# Design review: a minibinder against a Marinobacter solute-binding protein

The starting design is a 90-residue helical minibinder that lies along the N-terminal helix of its target, a family 3 bacterial extracellular solute-binding protein from Marinobacter. Nothing here is measured in the lab: both the structures and the call on each mutant are computed.

Target sequence: MLTIKRFYAWILAALLMLPAGTVAEQSDQIKITAIFDEPTTAAGFAILKQAYQRLGVDASILITPSRRALMMAETGLVDGDLFRIKRVAQLYPNLIRVEHPLLHGTLKAVVRKNEEHFLALPPEPSRAVAVRRGIIISELTAQNMGMIPVYANSNAQALSLLESKRVDVALFTFVAQFSPLKQKDLANIHIIEEPLAAYDLYHYLNRRHWKLANALPEVLKQLEEEGIKEEILEDFRERQGEWGTQQ

Starting design: SEEDELEDAIDALKLLFERAAHSEAGLDIIDAAVDEMQKLAEENPDAYRRLLEAAIEALTLLLEQGRASPRIARRRRAIRERVIRLYRAQ

The two are predicted to dock like this:
């Protein structure tokens, strides 16, 4: 246990000792981490890749579990993380938020059909709620509501916990009008229309990339004003059927 | 957990090799990383074996991907041969 940790610490130190100038001269190549969350991850990366291309930068993505992804970006093992809520800047001091929203999302509660009352008055201090591991807004919201999280590793697993009555409430993120739920599953559940949270998702870069972090907001703003961001999102929405029966 | 820590170490090793394999100084660091891996051999032979496998994979990809100076390519090949010998001694 400690021996693996010692080796890992050695590797991190070696990465930090690499000449930043030589690696920074490869700053036309940026590697970023992301969680697996289709089509949202692909759509967000498509927008971001366009922004980087305008700056002469070739961006690539590494799919990694959520907390590992943030740790790798903060320690400088990778250059950044695709997108997180605004609060991540306070939680990870070596990450710089790119100060123009990449995507917008809402967090909504989902219950079994005809069981909306589970949110009106959570009668116990310990009502169980399915949350997807590593979706920070879901984890924080469950904690703030005093609910006991039951962690799921996918949207499908979170839904299964709800349908099998392992939990009475599940939290899902609805990002950029992409549904986390398939059409066939909507018959057995009820989505509570009032969101528990509404939030922006921002791209994050390691502090060593402060020049890129300062340049990207204007580029993202230009892409948005030109309608390119919306074209990309519409293209992914039109191709939703290729990823199953999503709404 | 111990598996999570090993997965982190494997990912970091692959990243180190990817970033460092382009210069003599970086290849010296890769050799030093192999030296450091050997310290695991007695205490955690399973982790050592898996790290050696990851190193072989990373160096194989580097040798396949692209052009490097003959000297850099020779150094990459020599390090890979070293790691293979260490792996076979398991």
């Amino acid at each position: 246990m400690l021996t693996i940790k010692r080796f890992y610490a050695w590797i991190l130190a070696a990465l930090l000792m690499l000449p930043a100038g030589t690696v920074a001269e490869q700053s036309d190549q940026i590697k970023i981490t992301a969680i697996f969350d289709e089509p949202t991850t692909a759509a967000g990366f498509a927008i971001l890749k366009q922004a980087y291309q305008r700056l002469g930068v070739d961006a690539s993505i590494l799919i990694t579990p959520s907390r590992r992804a943030l740790m790798m970006a903060e320690t400088g093992l990778v250059d950044g993380d695709l997108f997180r809520i605004k609060r991540v800047a306070q939680l990870y001091p070596n990450l710089i938020r790119v100060e123009h929203p990449l995507l917008h999302g809402t967090l909504k509660a989902v219950v079994r059909k005809n069981e909306e009352h589970f949110l009106a008055l959570p009668p116990e201090p310990s009502r169980a709620v399915a949350v997807r591991r590593g979706i920070i807004i879901s984890e924080l919201t469950a904690q703030n509501m005093g609910m006991i999280p039951v962690y799921a590793n996918s949207n499908a697993q979170a839904l299964s916990l709800l349908e099998s009555k392992r939990v009475d409430v599940a939290l899902f993120t609805f990002v950029a009008q992409f549904s986390p739920l398939k059409q066939k599953d909507l018959a057995n559940i009820h989505i509570i229309e009032e969101p528990l949270a509404a939030y922006d998702l921002y791209h994050y870069l390691n502090r060593r990339h402060w020049k890129l972090a300062n340049a990207l907001p204007e580029v993202l703003k230009q892409l948005e004003e030109e309608g390119i961001k919306e074209e990309i999102l519409e293209d992914f929405r039109e191709r939703q059927g290729e990823w199953g029966t999503q709404q | 957990s111990e598996e999570d820590e090993l997965e982190d170490a494997i990912d970091a090793l692959k990243l180190l090799f990817e970033r460092a394999a382009h210069s003599e100084a970086g290849l010296d660091i890769i050799d030093a990383a192999v030296d450091e891996m050997q310290k695991l051999a007695e205490e955690n032979p399973d982790a050592y074996r898996r790290l050696l496998e990851a190193a072989i994979e990373a160096l194989t990809l580097l040798l396949e991907q692209g052009r490097a100076s003959p000297r850099i390519a020779r150094r990459r090949r020599a390090i890979r041969e070293r790691v293979i010998r260490l792996y076979r001694a398991q």

Binder helices 1 and 2 make most of the interface. On helix 1, A9, A12, L15, L16 and A20 follow a hydrophobic stretch of the target made of F7, Y8, I11, A14, L15 and L18. Helix 2 gathers around target F7 and W10, and helix 3 reaches target I4 and F7. Salt bridges join binder E5 to target K5, binder E7 and D8 to target R68, and binder E18 to target K31.

Every mutation is in the binder. Each mutant is made from, and compared with, the best design so far, called the incumbent.

## A33S and L40V

On binder helix 2, A33 rests against target W10, and L40 against target T3 and F7. The model suggests that A33S with L40V leaves affinity about where it was, so the starting design remains the incumbent. S33 keeps the tryptophan contact, while the shorter V40 only grazes its two partners. This pose appears to tolerate the pair, though opposing effects could be cancelling.

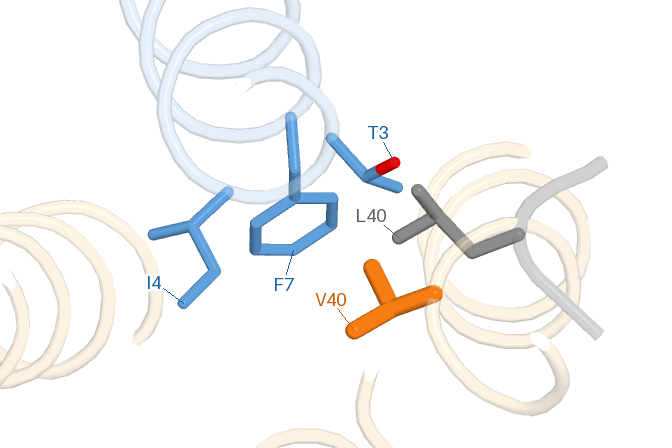
L40V beside target T3, I4 and F7, with the old side chain in gray, the new one in orange and target residues in blue. Here and below, any dashes link polar atoms that lie close in one sampled model; the discussion ignores those that don't recur across predictions.

## E7Q and K14I

On binder helix 1, E7 forms a salt bridge with target R68, and K14 has no steady partner. Against the incumbent, E7Q with K14I is predicted to make a better binder, and both mutations are carried forward. The pose shifts: Q7 lies against target R67, I14 brushes target R68, and binder E2 leaves target I4. Removing a positive charge near two arginines may help, but neither mutation is tested alone.

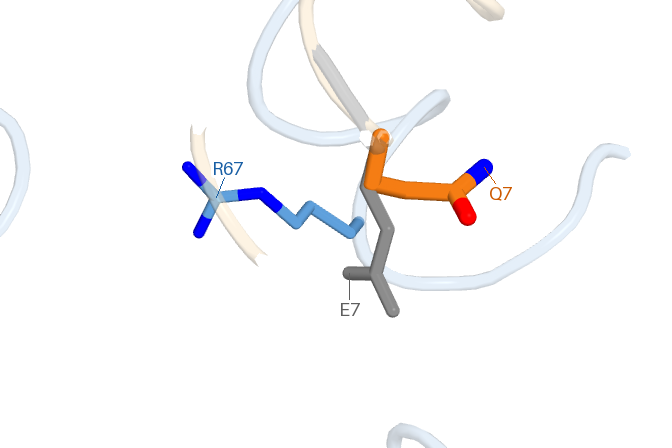
E7Q beside target R67, with the old binder laid onto the new pose.

## A33Q

Binder A33 presents only a methyl group to target W10. The predicted call on A33Q is that it sharply reduces binding, and the incumbent stands. The mutant cannot be placed on the target with confidence, so there are no new contacts to read. Since serine is tolerated here in the earlier pair, the likely problem is the size of glutamine more than its polarity.

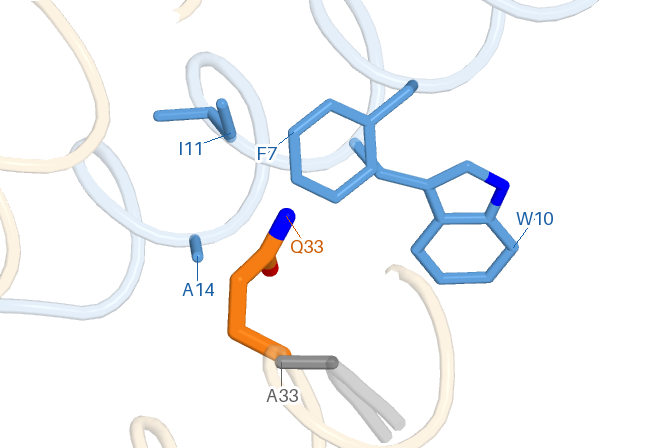
A33Q with target F7, W10, I11 and A14.

## D4E and E18V

In the incumbent's pose, neither D4 nor E18 on binder helix 1 holds a steady target contact. For the mutant carrying D4E and E18V, predicted binding improves greatly, and it becomes the incumbent.

E4 still has no partner, but V18 settles against target T75 and L77. Elsewhere, binder E2, D11 and I14 gain contacts with target I4, R67 and R68, respectively. Valine plausibly suits the threonine methyl and the leucine better than a carboxylate does, helping to seat the whole helix. A contribution from D4E remains possible, since glutamate favors helices more than aspartate.

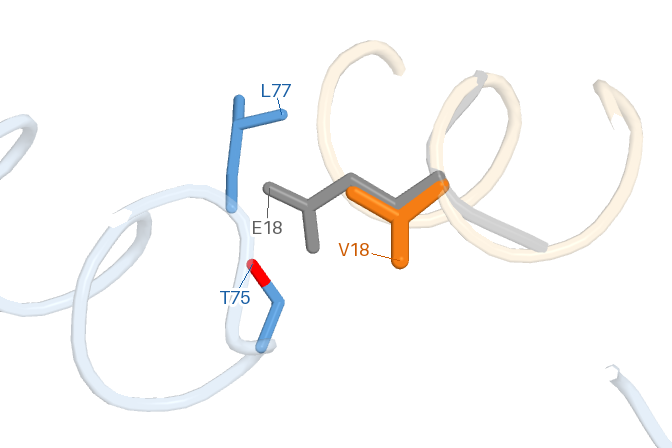
E18V beside target T75 and L77, with the old binder laid onto the new pose.

## I14V and E36Q

Binder I14 now contacts target R68 and M72, while E36 on helix 2 lies across target F7 and W10. The model suggests that I14V with E36Q leaves affinity lower than before, and neither is kept. Q36 retains both aromatic partners, V14 meets target M71 instead, and binder Q7 and D11 turn from target R67 toward R68. The smaller side chain at 14 may unsettle this patch, although the lost charge at 36 could also matter.

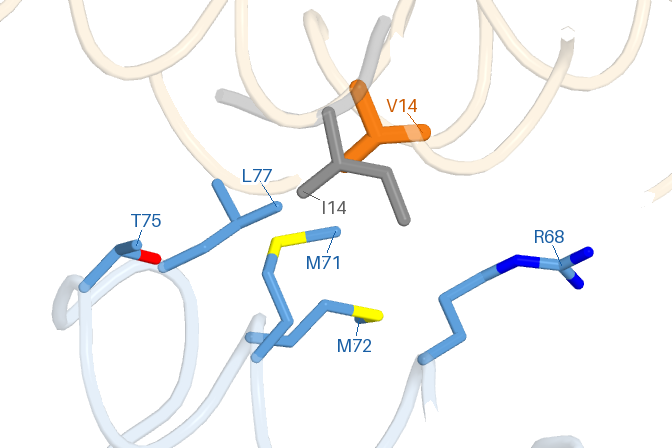
I14V with target R68, M71, M72, T75 and L77.

## A47I

A47, on binder helix 3, sits against target I4. Compared with the incumbent, A47I is predicted to make a poorer binder and is dropped. Despite its size, I47 only skims that isoleucine. Binder E2 loses target I4, and binder A9 moves from target F7 to I4, suggesting that the branched side chain nudges the target helix out of position.

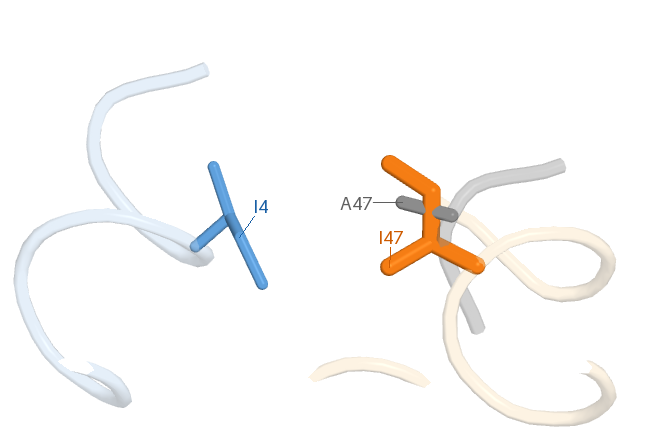
A47I beside target I4, with the old binder laid onto the new pose.

## L40V

Binder L40 now touches target L2 as well as T3 and F7. The predicted call on L40V alone is a large reduction in binding, so leucine stays. V40 keeps target T3 and F7 but misses L2, and binder E2, Q7 and A9 lose contacts too. The same mutation looks neutral alongside A33S in the starting design. Leucine's reach may matter more in the present pose, or the serine may have masked the cost.

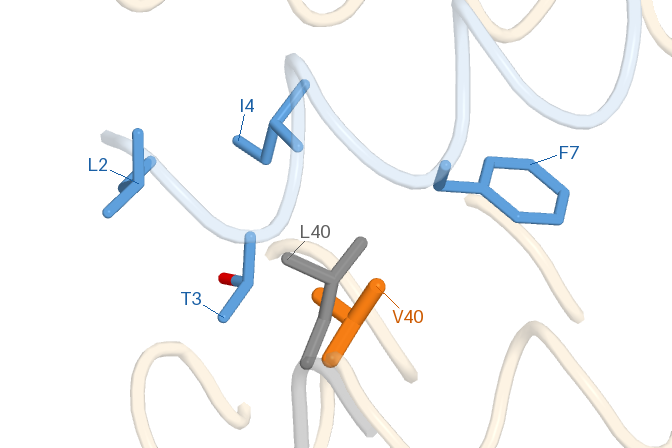
L40V with target L2, T3, I4 and F7.

## L15V and V18G

Binder L15 meets the target's own L15, and binder V18 covers target T75 and L77. With L15V and V18G, binding is expected to deteriorate, and the incumbent is unchanged. V15 keeps its partner and adds target M71 and T75, while G18 hardly reaches the target. Binder A9 also loses target F7 and Y8. Reduced hydrophobic cover at 18 is a plausible cause, and both new residues are also poorer helix formers than those they replace.

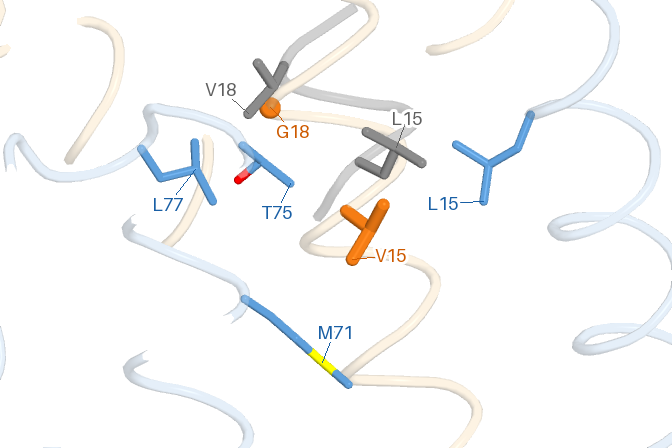
L15V and V18G with target L15, M71, T75 and L77.

## L62V

Binder L62 reaches from helix 3 to target L77. The model suggests that L62V leaves affinity far lower than before, and it is set aside. V62 makes no lasting target contact, and binder D8 and D11 lose interactions with target R67. Valine is still hydrophobic, so the likely shortfall is in length.

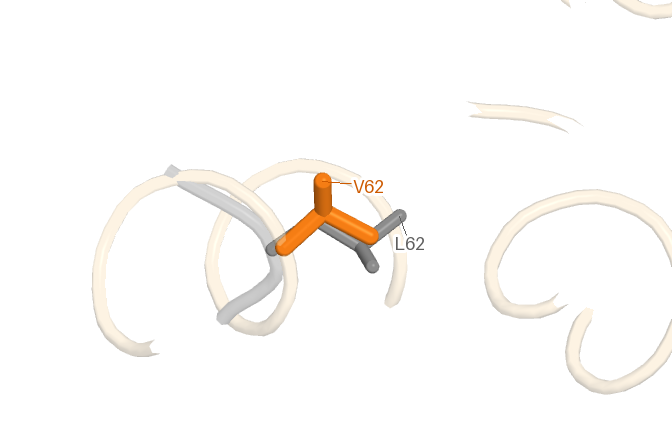
L62V, with the old binder laid onto the new pose and no target residue near enough to draw.

## I14W and L40Y

Binder I14 lies against target R68 and M72, and binder L40 against target L2, T3 and F7. Against the incumbent, I14W with L40Y is predicted to make a far poorer binder, and both are discarded. No reliable pose emerges, so contacts cannot explain the result. One or both aromatic rings may be too large for sites that hold aliphatic side chains.

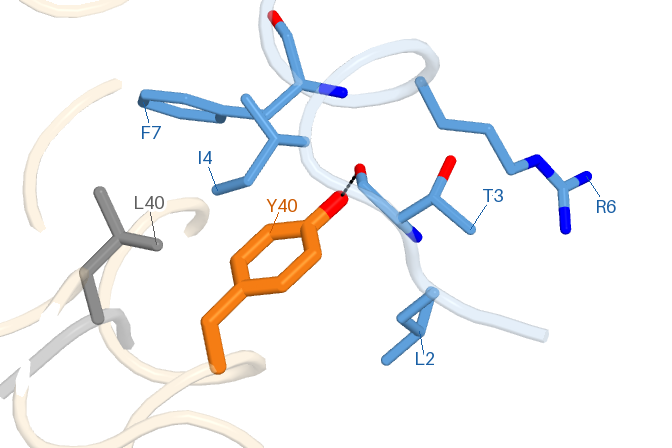
L40Y with target L2, T3, I4, R6 and F7.

## I29W and L61F

I29 on binder helix 2 lightly touches target W10, A14 and L18, while L61 on helix 3 nestles among target K31, L62, L77 and V78. The predicted call on I29W with L61F is much weaker binding, so neither is retained. W29 engages target W10, A14 and M17. F61 loses target L77, and binder D8 and D11 lose their salt bridges to target R67. The added bulk may displace the binder, though either ring could be responsible.

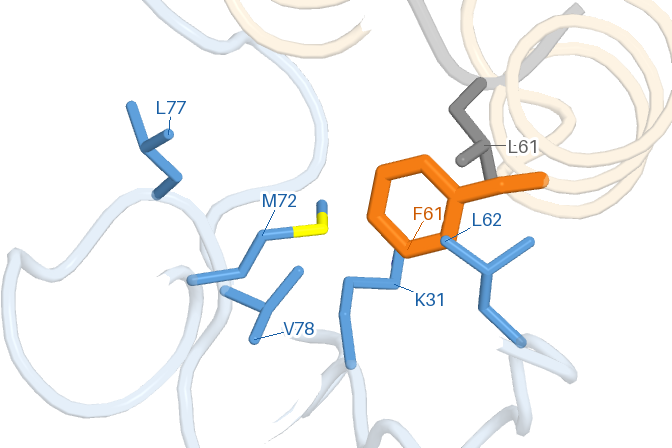
L61F with target K31, L62, M72, L77 and V78.

## A12K and A54E

Binder A12 is tucked against target Y8 and I11, and A54 on helix 3 just reaches target R68. For the mutant with A12K and A54E, modelled binding deteriorates severely, and the incumbent holds. K12 adds target L12 and E54 forms a salt bridge with target R68, but binder A9, D11 and I14 lose contacts. A long, charged residue in the hydrophobic seam probably costs more than a new salt bridge returns, although the two effects are not separated.

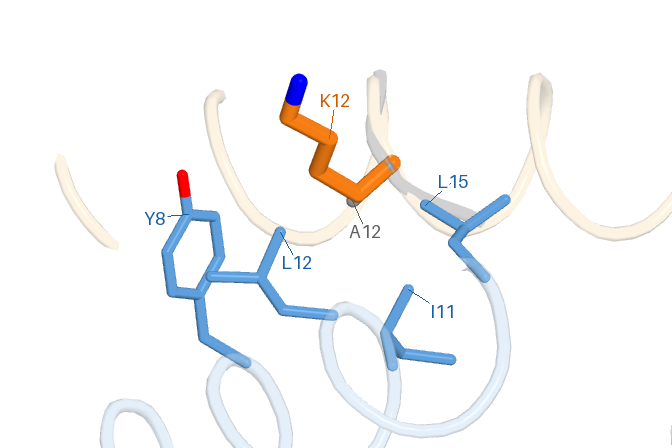
A12K with target Y8, I11, L12 and L15.

## L6F

L6, early in binder helix 1, makes only glancing contact with target I4. The model suggests that L6F leaves affinity much lower, and it is not adopted. F6 does engage that isoleucine, but binder E2 loses it, and binder D11 and I14 lose packing against target R67 and M72. The local gain seems to disturb the fit farther along the helix.

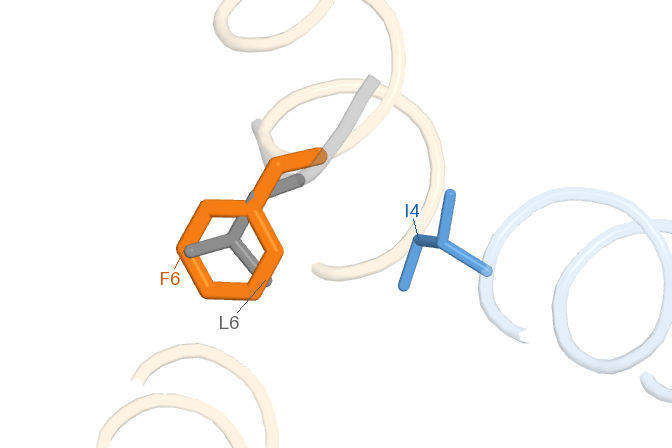
L6F beside target I4.

## E57Q

E57, on binder helix 3, forms a salt bridge with target R68 and leans on target M72. Against the incumbent, E57Q is predicted to make a better binder, and this mutant takes its place. Q57 keeps the methionine contact and hydrogen bonds to both target T64 and R68. An amide can donate as well as accept hydrogen bonds, and it is easier to bury beside methionine than a carboxylate, which may outweigh the lost charge pair.

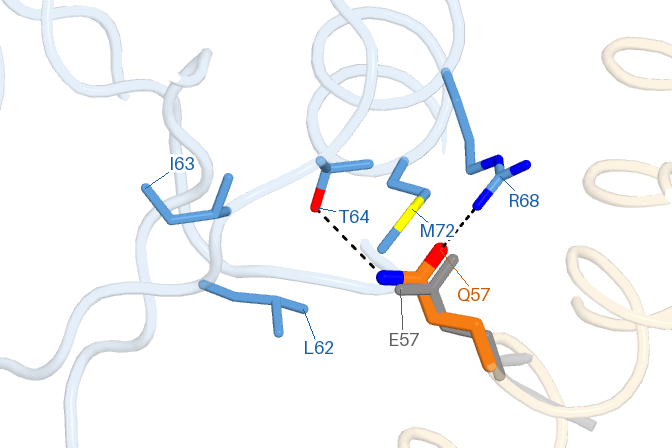
E57Q with target L62, I63, T64, R68 and M72.

## E2S

Binder E2 lies against target I4 at the start of helix 1. The predicted call on E2S is a steep drop in binding, so glutamate stays. S2 scarcely reaches the isoleucine, and binder E3, Q7 and A9 lose target R133, R67 and F7, respectively. Glutamate's methylene groups may supply packing that holds this end of the helix in place.

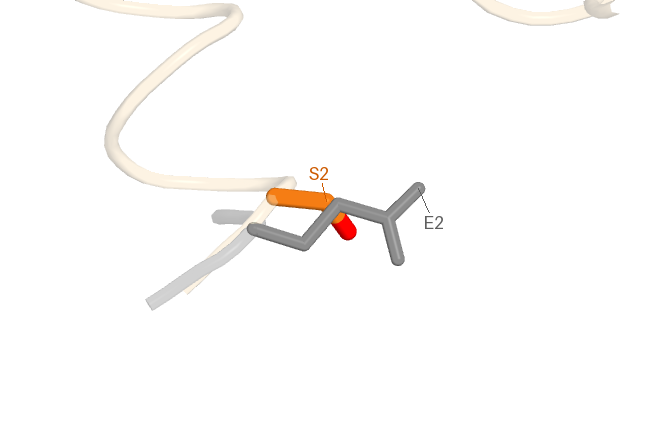
E2S, with the old binder laid onto the new pose and no target residue near enough to draw.

## A12M and E43M

Binder A12 faces target Y8 and I11, and E43 on helix 2 touches target M1. With A12M and E43M, binding is expected to deteriorate greatly, and neither goes forward. M12 adds target L12, M43 trades target M1 for a faint contact with T3, and binder A9 loses target F7. Both mutants with a long residue at 12 fare badly, which points to limited room regardless of charge, though each carries a second mutation.

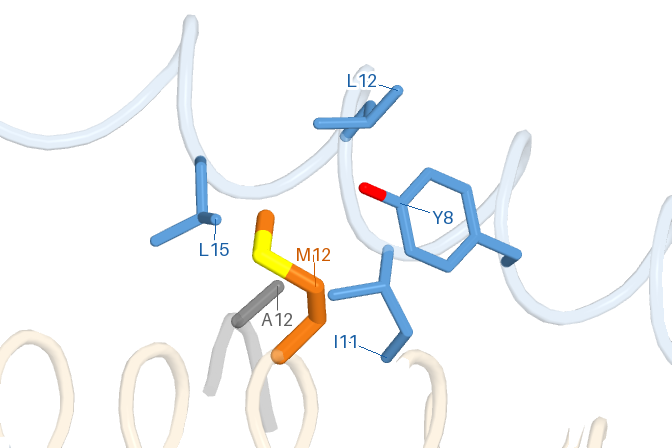
A12M with target Y8, I11, L12 and L15.

## D8G and A20W

On binder helix 1, D8 touches target Y8 and forms a salt bridge with target R67, while A20 meets target L18. The model suggests that D8G with A20W leaves affinity far below the incumbent's, and the pair is dropped. G8 all but loses both partners. W20 adds target M17, but binder H22 loses target T22. The missing salt bridge, a more flexible helix and crowding by tryptophan could each contribute.

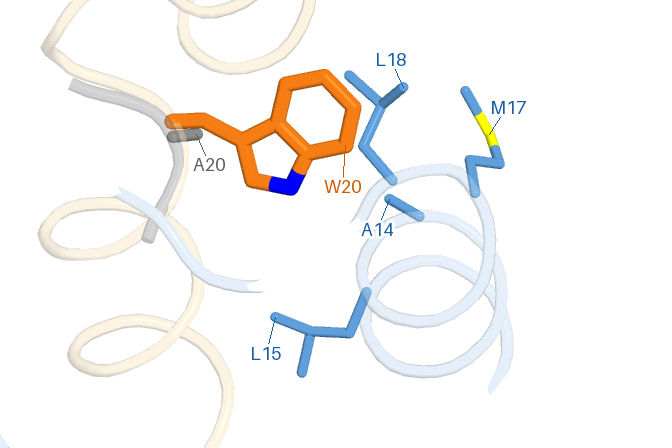
A20W with target A14, L15, M17 and L18.

## L16D and R19L

Binder L16 sits among target I11, A14 and L15. Binder R19 lies along target L15 and L18 and hydrogen bonds to their backbone and that of P19. Against the incumbent, L16D with R19L is predicted to make a much poorer binder, and neither is kept. D16 loses target A14 and puts a charge against target I11 and L15, while L19 retains only its packing with target L18. Burying a carboxylate and giving up backbone hydrogen bonds are both likely to be costly.

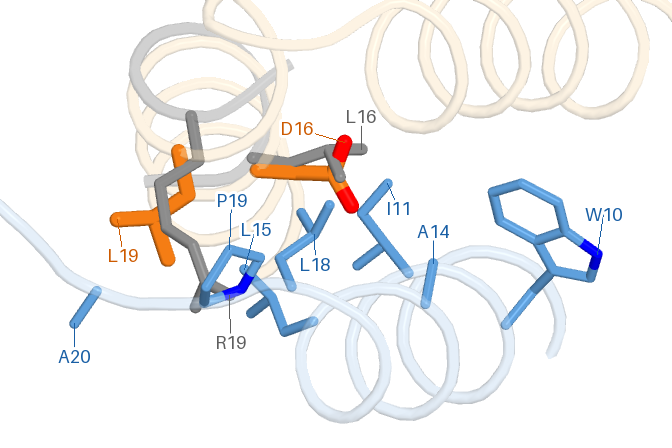
L16D and R19L with target W10, I11, A14, L15, L18, P19 and A20.

## The final design: D4E, E7Q, K14I, E18V and E57Q

The best design overall is the incumbent established by E57Q. It is predicted to bind far better than the starting design, and its interface is modelled with confidence.

Final sequence: SEEEELQDAIDALILLFVRAAHSEAGLDIIDAAVDEMQKLAEENPDAYRRLLEAAIQALTLLLEQGRASPRIARRRRAIRERVIRLYRAQ

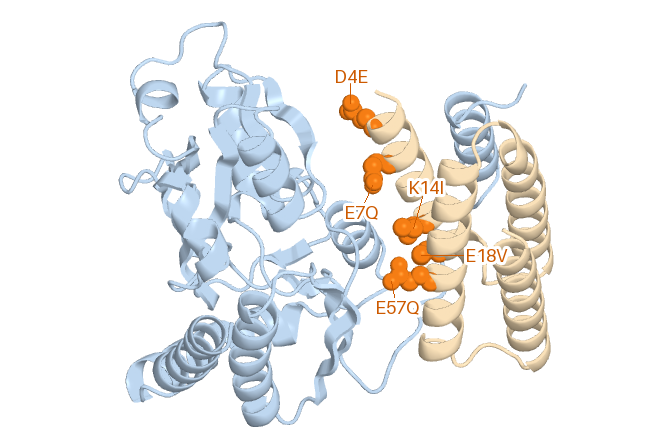
The final complex, with the target in pale blue, the binder in pale orange and the side chains that differ from the start as orange spheres.

## What this target wants from a binder

The predictions favor a close, largely hydrophobic fit along the target's N-terminal helix. That means small residues at binder positions 12, 33 and 47, facing target Y8 and I11, W10, and I4, respectively. It also means enough reach at the end of that helix, supplied by binder E2 and L40. Binder L16 and the backbone hydrogen bonds from R19 appear worth keeping, though they are only tested together.

On the target helix carrying R67 to T75 and the loop after it, the predictions favor aliphatic side chains with polar partners alongside. Binder V18, L61 and L62 surround target L77, and binder I14 covers target M71 and M72. Binder D8 and D11 pair with target R67, while neutral glutamines sit at binder 7 and 57. Of these, leucine at 62 and glutamine at 57 have the clearest support, because single mutations isolate them.

The predictions argue against shortening binder residues 2, 40 and 62 in this pose, or enlarging 6, 33 and 47. Paired mutations add more tentative warnings against new aromatic rings at the interface, glycine in helix 1 and charge in the hydrophobic seam. A new local contact often comes with losses elsewhere and weaker predicted binding, so the favored side chain is one that fits its site while leaving the rest of the binder seated.